# Side-chain edits in a minibinder against ribose-phosphate diphosphokinase

The target, a bacterial ribose-phosphate diphosphokinase: MPDSRGWGRATAAARGVPFSPVRVHVFPDRETLVRVSPPAAPHAVLVQQLHDPNSKLFPTLLAADALRRSGAQRVTLVAPYLPYMRQDAVFRPGECLSQKVFGRLLRLGFDRVLTLEAHLHRVPSLRAVVPGESLSAAPAISQWLGRHAPRACIAGPDGESARWVQAVARLSGLPDLVGEKERTGDRRVRVRFSAPLPARHVVLVDDIASSGATLAVAARSLYRLGAERVDAVVVHAIFARGAEELLRRAGVRRVVSCDTVPHPTNRIPCAPLVAAAL

The starting minibinder, of 91 residues: GDDDEELDEEMAKNFKKNPRAQPLAAYLDAMLKLFDEEDNDDEGGKAFERRTRRVLDALRNSKDKKERREAGKQFRLYLEAFEEFWKKDRR

The predicted pose of the binder on its target:
Amino acid sequence: MPDSRGWGRATAAARGVPFSPVRVHVFPDRETLVRVSPPAAPHAVLVQQLHDPNSKLFPTLLAADALRRSGAQRVTLVAPYLPYMRQDAVFRPGECLSQKVFGRLLRLGFDRVLTLEAHLHRVPSLRAVVPGESLSAAPAISQWLGRHAPRACIAGPDGESARWVQAVARLSGLPDLVGEKERTGDRRVRVRFSAPLPARHVVLVDDIASSGATLAVAARSLYRLGAERVDAVVVHAIFARGAEELLRRAGVRRVVSCDTVPHPTNRIPCAPLVAAAL
Amino acid sequence: GDDDEELDEEMAKNFKKNPRAQPLAAYLDAMLKLFDEEDNDDEGGKAFERRTRRVLDALRNSKDKKERREAGKQFRLYLEAFEEFWKKDRR
Repeated sequence: MPDSRGWGRATAAARGVPFSPVRVHVFPDRETLVRVSPPAAPHAVLVQQLHDPNSKLFPTLLAADALRRSGAQRVTLVAPYLPYMRQDAVFRPGECLSQKVFGRLLRLGFDRVLTLEAHLHRVPSLRAVVPGESLSAAPAISQWLGRHAPRACIAGPDGESARWVQAVARLSGLPDLVGEKERTGDRRVRVRFSAPLPARHVVLVDDIASSGATLAVAARSLYRLGAERVDAVVVHAIFARGAEELLRRAGVRRVVSCDTVPHPTNRIPCAPLVAAAL
Repeated sequence: GDDDEELDEEMAKNFKKNPRAQPLAAYLDAMLKLFDEEDNDDEGGKAFERRTRRVLDALRNSKDKKERREAGKQFRLYLEAFEEFWKKDRR
């Protein structure tokens, strides 16, 4: 897809296959027409980053149709970020169930959906929503940390991230440290880490930064324990307004993200990891 | 086990044909190419790259049985962690 050409090229290069751009024409009434090159093989792979999904989903489905009409027998969607996965229940009367609706639309176009770190809470796996897989970004983060922070330790802000933090640490060969959230009875949250620190350069890792509040609290706690540098690495660069400034004020020296959602913090390429799963 | 020489030797011997090993090897190749395009002066990061490259080269090309077995050990340990966390194991 046009806005995901870089990801598409990187995926094709890592897989060792031809890349063809998808052409999109927009009419005066804002209808779209999609045109593809004939696929070189019976299995076609369409790459689309699905942040801002409401403007992109229908053209993505049109591209799947164009690939099938041009000879594709199977069409896989690579969606590095998959939206609507947090909207997995009816919380108030009258609400839709967006995850189910989105999943049905993707099944209309695609035989397989491949994504990174899908935000699943109430469903046991991505297969409950679409035929496909959610990959861990831990290998990509670990390779980047081994290359760019080889003397750091890896920290998570809470116990829910412990397995994922341990995965990143194990794959990078770096020591880990997991924080525990503490409630203080008036809705204030603290993050406690075991002392002593395994290293004075600490990298906080998380899948989504959201508001930045938990990461900021964790960063302050690490500085109080004697950290000399705290950085943050997130998978999906989805930041609430003010989150980056909050992290900077807490002393986070650098924020780095995977390239699943375009953002100035993108430094960790994930297309090679996804290509290995194809 | 900590010291499983038979598994290390099988990894080394069967590396090129091993369907579990080849996705990880392809991923590591791709990452090394991307790192070659970067300008990084950090010696620790360069050492990390050299270790990764050495393991893959030994598994593919070395005639030294001891070197191949050591590379097989390092790759197998990484592969086990990779498989544990790469697909569908989210908590």

The site centers on a target helix running from Ala138 to His148, followed by a loop bearing Pro150 and Arg151. Nonpolar side chains flank it, with Leu135, Pro269, Pro272 and Leu273 on one side and Ala167 and Leu171 on the other. The binder meets this surface with its second, third and fourth helices and their adjoining loops.

All structures and outcomes here are predictions from a structural model, plausible but untested by experiment. Each variant is compared with the parent sequence, meaning the best design up to that point.

## Asp42Pro

Asp42Pro is predicted to be strongly deleterious. In the loop before the binder's third helix, Asp42 forms a salt bridge with target Arg151. Proline removes the charge and restricts the backbone, and either change could be responsible, since the model cannot place this variant reliably. Aspartate stays.

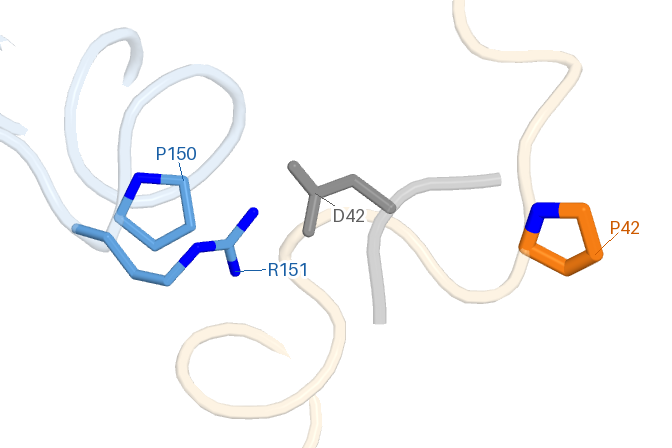
Asp42Pro overlaid on the parent's pose near target Pro150 and Arg151, with the old side chain gray, the new one orange and target residues blue. Dashes in these pictures mark polar contacts in a single prediction; only those that persist from model to model count as bonds in the text.

## Phe35Gln

With Phe35Gln, the design is much less likely to bind, by the model. Phe35, on the binder's second helix, rests against target Gln143 and Arg147, whereas the variant finds no dependable pose. The ring probably covers the hydrocarbon stems of these polar residues in a way that glutamine cannot, and it is retained.

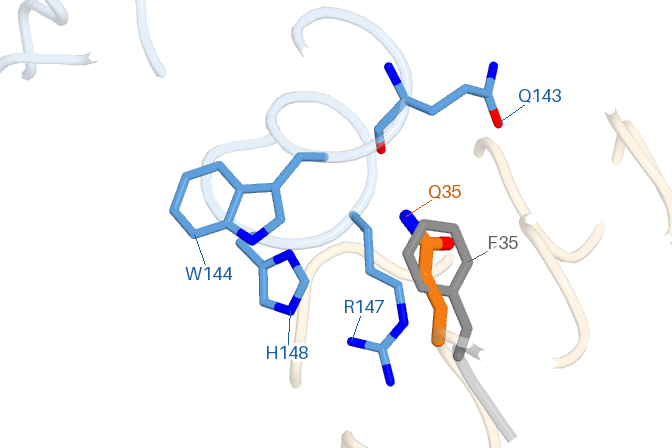
Phe35Gln superimposed on the parent's pose, with target Gln143, Trp144, Arg147 and His148.

## Phe85Val

Phe85Val is expected to enhance affinity. On the binder's fourth helix, phenylalanine contacts target Ala167; valine keeps that contact and adds target Ser136. A compact branched side chain may fit between the two more easily than a ring does. The edit joins the parent sequence.

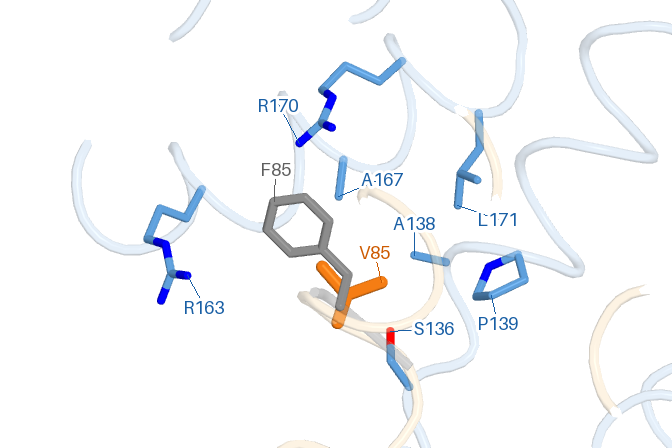
Phe85Val among target Ser136, Pro139, Arg163, Ala167 and Leu171.

## Glu38Thr

The Glu38Thr variant ranks worse. From a binder loop, Glu38 makes a salt bridge with target Arg147 and a hydrogen bond with His148. Threonine replaces these with side-chain and backbone hydrogen bonds to Arg147, while binder Tyr78 loses contact with target Leu171. The short, neutral residue appears to be a poor exchange for glutamate's reach and charge, so the edit is dropped.

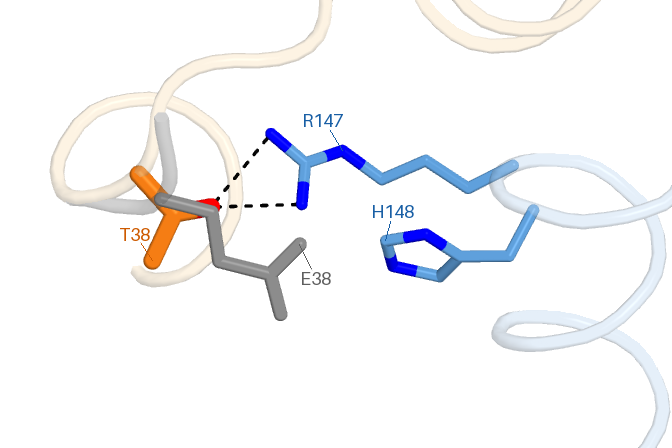
Glu38Thr beside target Arg147 and His148.

## Gly44Glu

Gly44Glu is predicted to be beneficial. Glycine, in the binder's third helix, only grazes target Gly146, Pro150 and Arg151. Glutamate lies against the latter two and forms a salt bridge with the arginine, and it generally suits a helix better as well.

These gains apparently outweigh losses elsewhere: binder Leu34 leaves target Pro272, and target Arg147 loses its backbone hydrogen bond with binder Phe35 and its salt bridge with binder Glu38. Glu44 is carried forward.

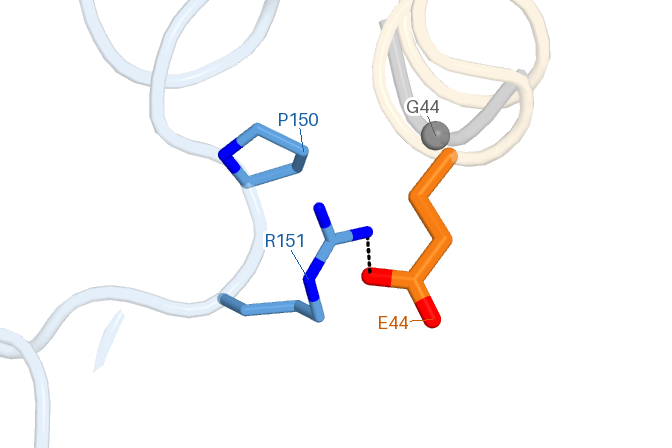
Gly44Glu with target Pro150 and Arg151.

## Trp86Leu

Trp86Leu is expected to reduce affinity sharply. Just past the binder's fourth helix, Trp86 spreads over target Leu135, Leu273, Ala276 and Ala277, and its backbone hydrogen-bonds to that of target Ser136. Leucine merely brushes Leu135 and loses the backbone bond, suggesting that it is too small to span this patch.

Elsewhere, binder Leu34 regains target Pro272, and binder Asp89 approaches the like charge of target Glu117. The parent sequence keeps tryptophan.

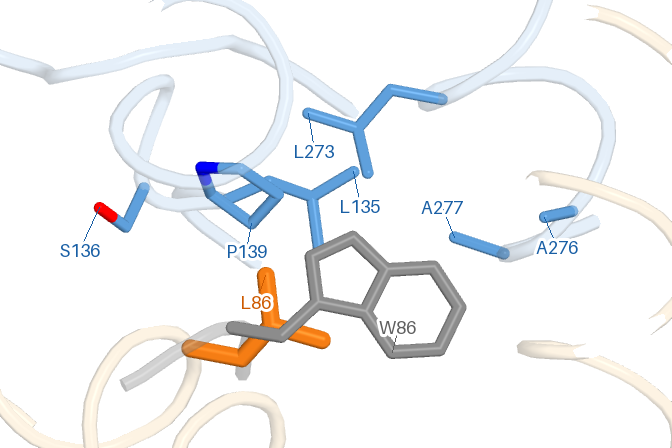
Trp86Leu with target Leu135, Ser136, Leu273, Ala276 and Ala277.

## Asp42Tyr

By the model, Asp42Tyr makes the design less likely to bind. Tyrosine in this binder loop touches target His148, Pro150 and Arg151 but gives up the salt bridge to Arg151. Taken with the proline variant, this suggests that the negative charge matters more here than added surface. The edit is set aside.

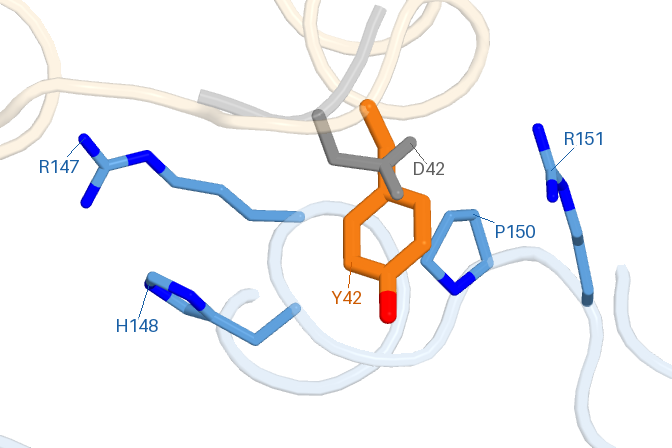
Asp42Tyr near target Arg147, His148, Pro150 and Arg151.

## Asp89Glu

Asp89Glu is predicted to be neutral. In the binder's C-terminal tail, either acid leans on target Ser125. The extra methylene preserves the charge and finds no new partner, and the parent sequence is unchanged.

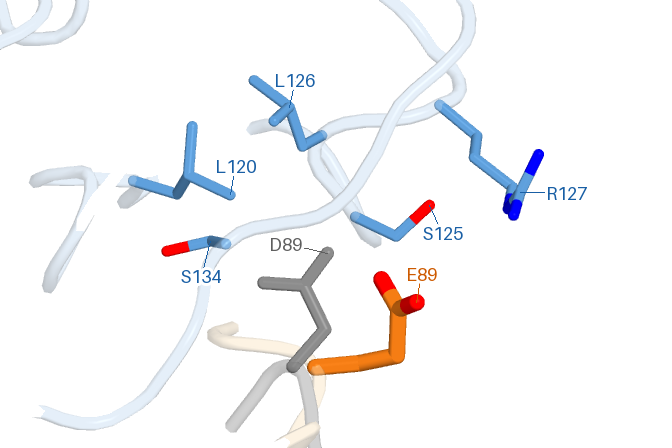
Asp89Glu with target Leu120, Ser125, Leu126, Arg127 and Ser134.

## Arg90Glu

Arg90Glu ranks worse than the parent sequence. This binder tail arginine only skims target Trp164, and glutamate has no consistent partner on the target. So small a change in contacts does not explain the result, though the charge reversal could act at longer range. Arginine remains.

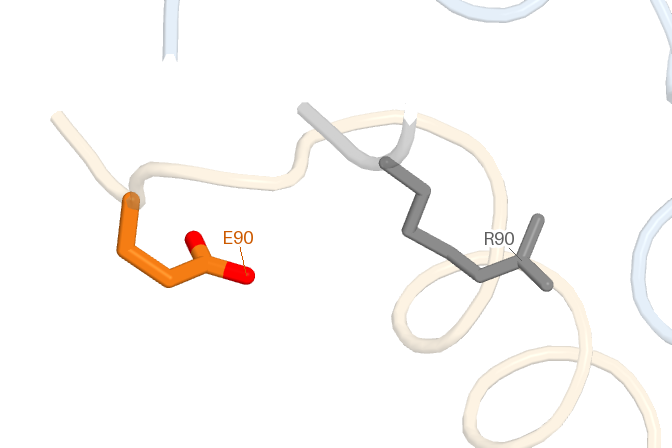
Arg90Glu with the parent binder overlaid on the new pose, and no target residue near enough to draw.

## Ala81Tyr

Ala81Tyr is expected to leave affinity about the same. Both residues, on the binder's fourth helix, contact target Arg170 and Leu171. There seems to be room for a ring but no net reward for it, so alanine stays.

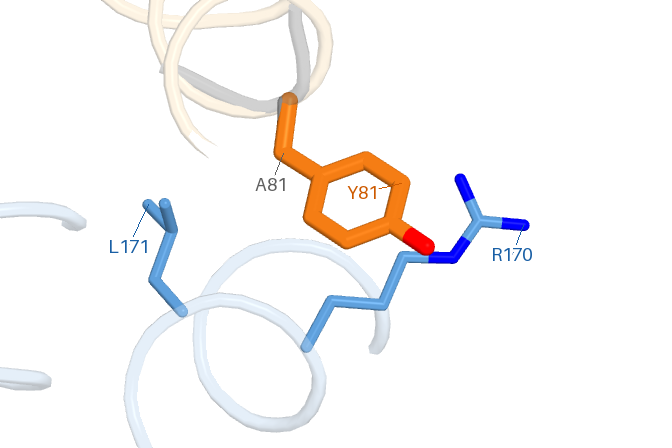
Ala81Tyr beside target Arg170 and Leu171.

## Glu44Trp

The model finds Glu44Trp far less likely to bind. Binder Glu44 lies along target Pro150 and pairs with the charge of Arg151; with tryptophan, the binder's placement becomes uncertain. Because uncharged glycine is tolerated here, the lost salt bridge is unlikely to be the whole cause, and the indole's bulk probably contributes. Glutamate is kept.

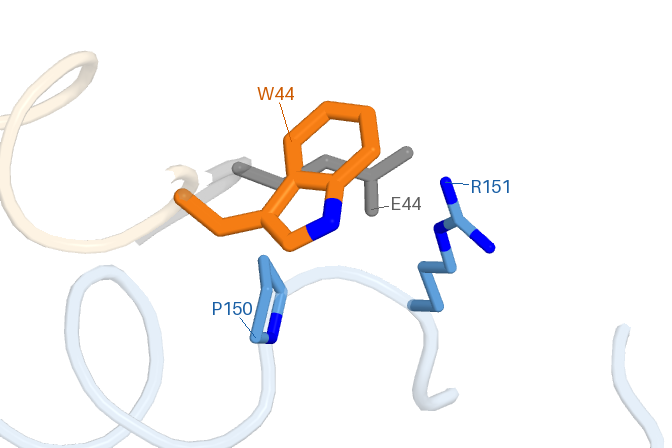
Glu44Trp near target Pro150 and Arg151.

## Tyr78Trp

With Tyr78Trp, the design is more likely to bind, by the model. Tyrosine on the binder's fourth helix hydrogen-bonds to target Gln143 and touches Leu171, while tryptophan keeps only the leucine contact. The larger ring may cover that leucine better, although the contacts alone do not account for the gain. Trp78 enters the parent sequence.

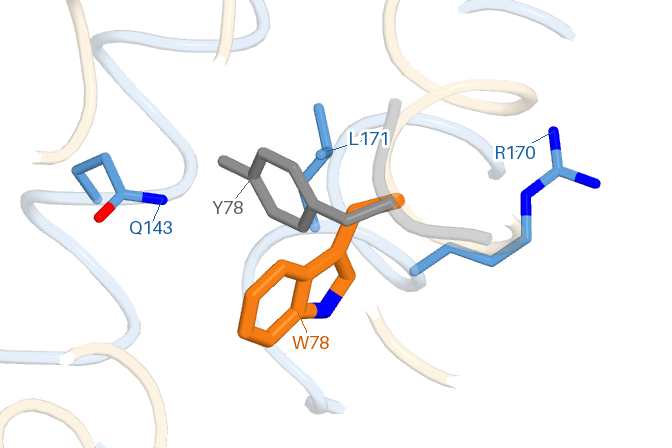
Tyr78Trp with target Gln143, Arg170 and Leu171.

## Ala30Ser

Ala30Ser ranks about level with the parent sequence. Either small side chain, on the binder's second helix, sits against target Pro272. The hydroxyl adds no hydrogen bond to the target, and the edit is not adopted.

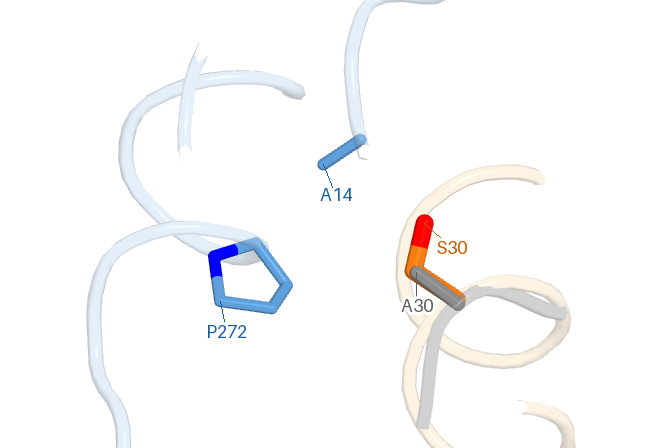
Ala30Ser near target Ala14 and Pro272.

## Arg91Phe

The predicted effect of Arg91Phe is neutral. The binder's terminal arginine touches target Leu120, whereas phenylalanine makes no lasting contact. A chain end is often mobile, which may be why the loss costs so little. Arginine is retained.

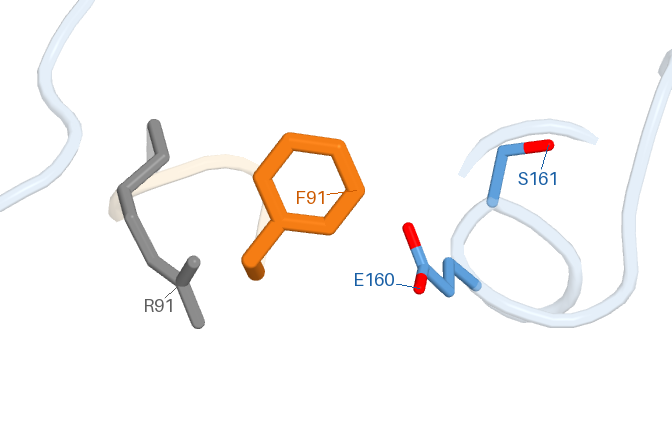
Arg91Phe with the parent binder superimposed on the new pose, near target Glu160 and Ser161.

## Tyr27Val

The Tyr27Val variant ranks better. On the binder's second helix, tyrosine hydrogen-bonds to the backbone of target Pro139 and Ala140 and contacts Pro139, Gln143, Pro272 and Leu273. Valine reaches only Leu273, but other binder residues gain partners: Leu28 meets target Gln143, Met31 meets target Ala140, and Trp86 meets target Pro139.

In exchange, binder Met31 leaves target Pro272, binder Trp86 leaves target Ala276, and binder Glu84 loses its salt bridge with target Arg170. Removing the ring may let the surrounding residues settle more comfortably on the central target helix. The edit is carried forward.

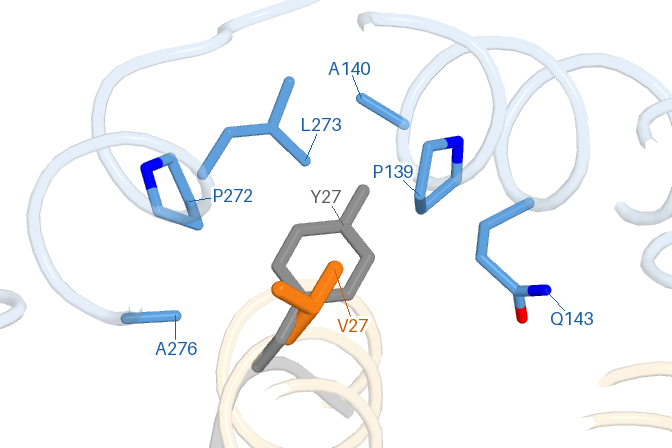
Tyr27Val among target Pro139, Ala140, Gln143, Pro272 and Leu273.

## Phe82Glu

Phe82Glu is predicted to be highly deleterious. Both residues, on the binder's fourth helix, touch target Pro139, but a carboxylate probably pays heavily for shedding water against this nonpolar surface.

Nearby, binder Ala81 loses target Leu171, and target Ser136 loses both its contact with binder Val85 and its backbone bond with binder Trp86. A new contact from binder Leu24 to target Pro139 and a restored salt bridge from binder Glu84 to target Arg170 do not compensate. Phenylalanine stays.

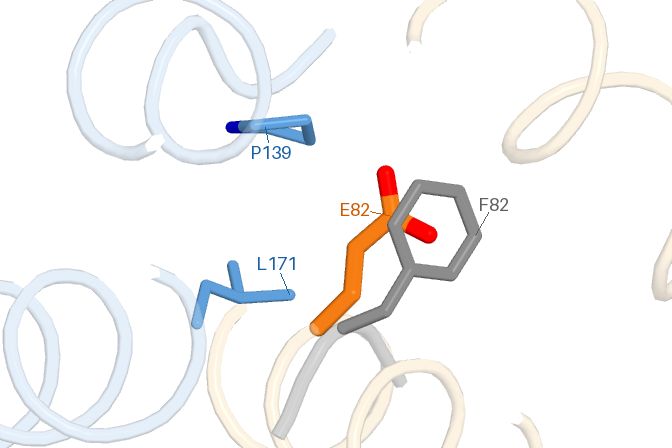
Phe82Glu with target Pro139 and Leu171.

## Tyr27Val/Gly44Glu/Tyr78Trp/Phe85Val

The best design overall combines these edits. It ranks far better than the start, and its interface is predicted with confidence.

Its sequence: GDDDEELDEEMAKNFKKNPRAQPLAAVLDAMLKLFDEEDNDDEEGKAFERRTRRVLDALRNSKDKKERREAGKQFRLWLEAFEEVWKKDRR

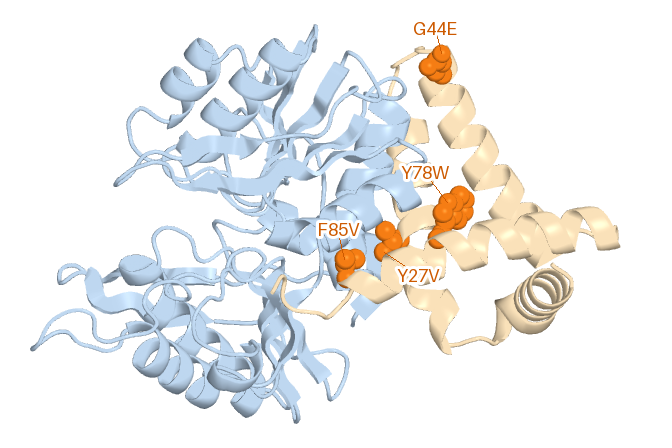
The final complex, with the target pale blue, the binder pale orange and the side chains of Tyr27Val/Gly44Glu/Tyr78Trp/Phe85Val as orange spheres.

## What the target wants from a binder

The predictions favor an interface built on aromatic binder residues. Trp86 covers target Leu135, Pro139 and Leu273 while bonding to the backbone of Ser136, Phe82 lies on target Pro139, and Phe35 lies along target Gln143 and Arg147. Tryptophan is preferred to tyrosine at binder position 78, opposite target Leu171. At binder positions 27 and 85, however, compact valine is favored over the original rings.

At the target's basic edge, the model favors acids: binder Asp42 and Glu44 for target Arg151, and binder Glu38 near target His148. The edits tried at binder positions 30, 81, 89 and 91 make little predicted difference.

The predictions argue against shrinking the binder's Trp86, making Phe35 or Phe82 polar, replacing the acids at 38, 42 and 44, or reversing the charge of Arg90, which pairs with target Glu117 in the final model. Touching more target residues is no guarantee of a better rank; the model appears to reward side chains whose size and charge suit the surface they face.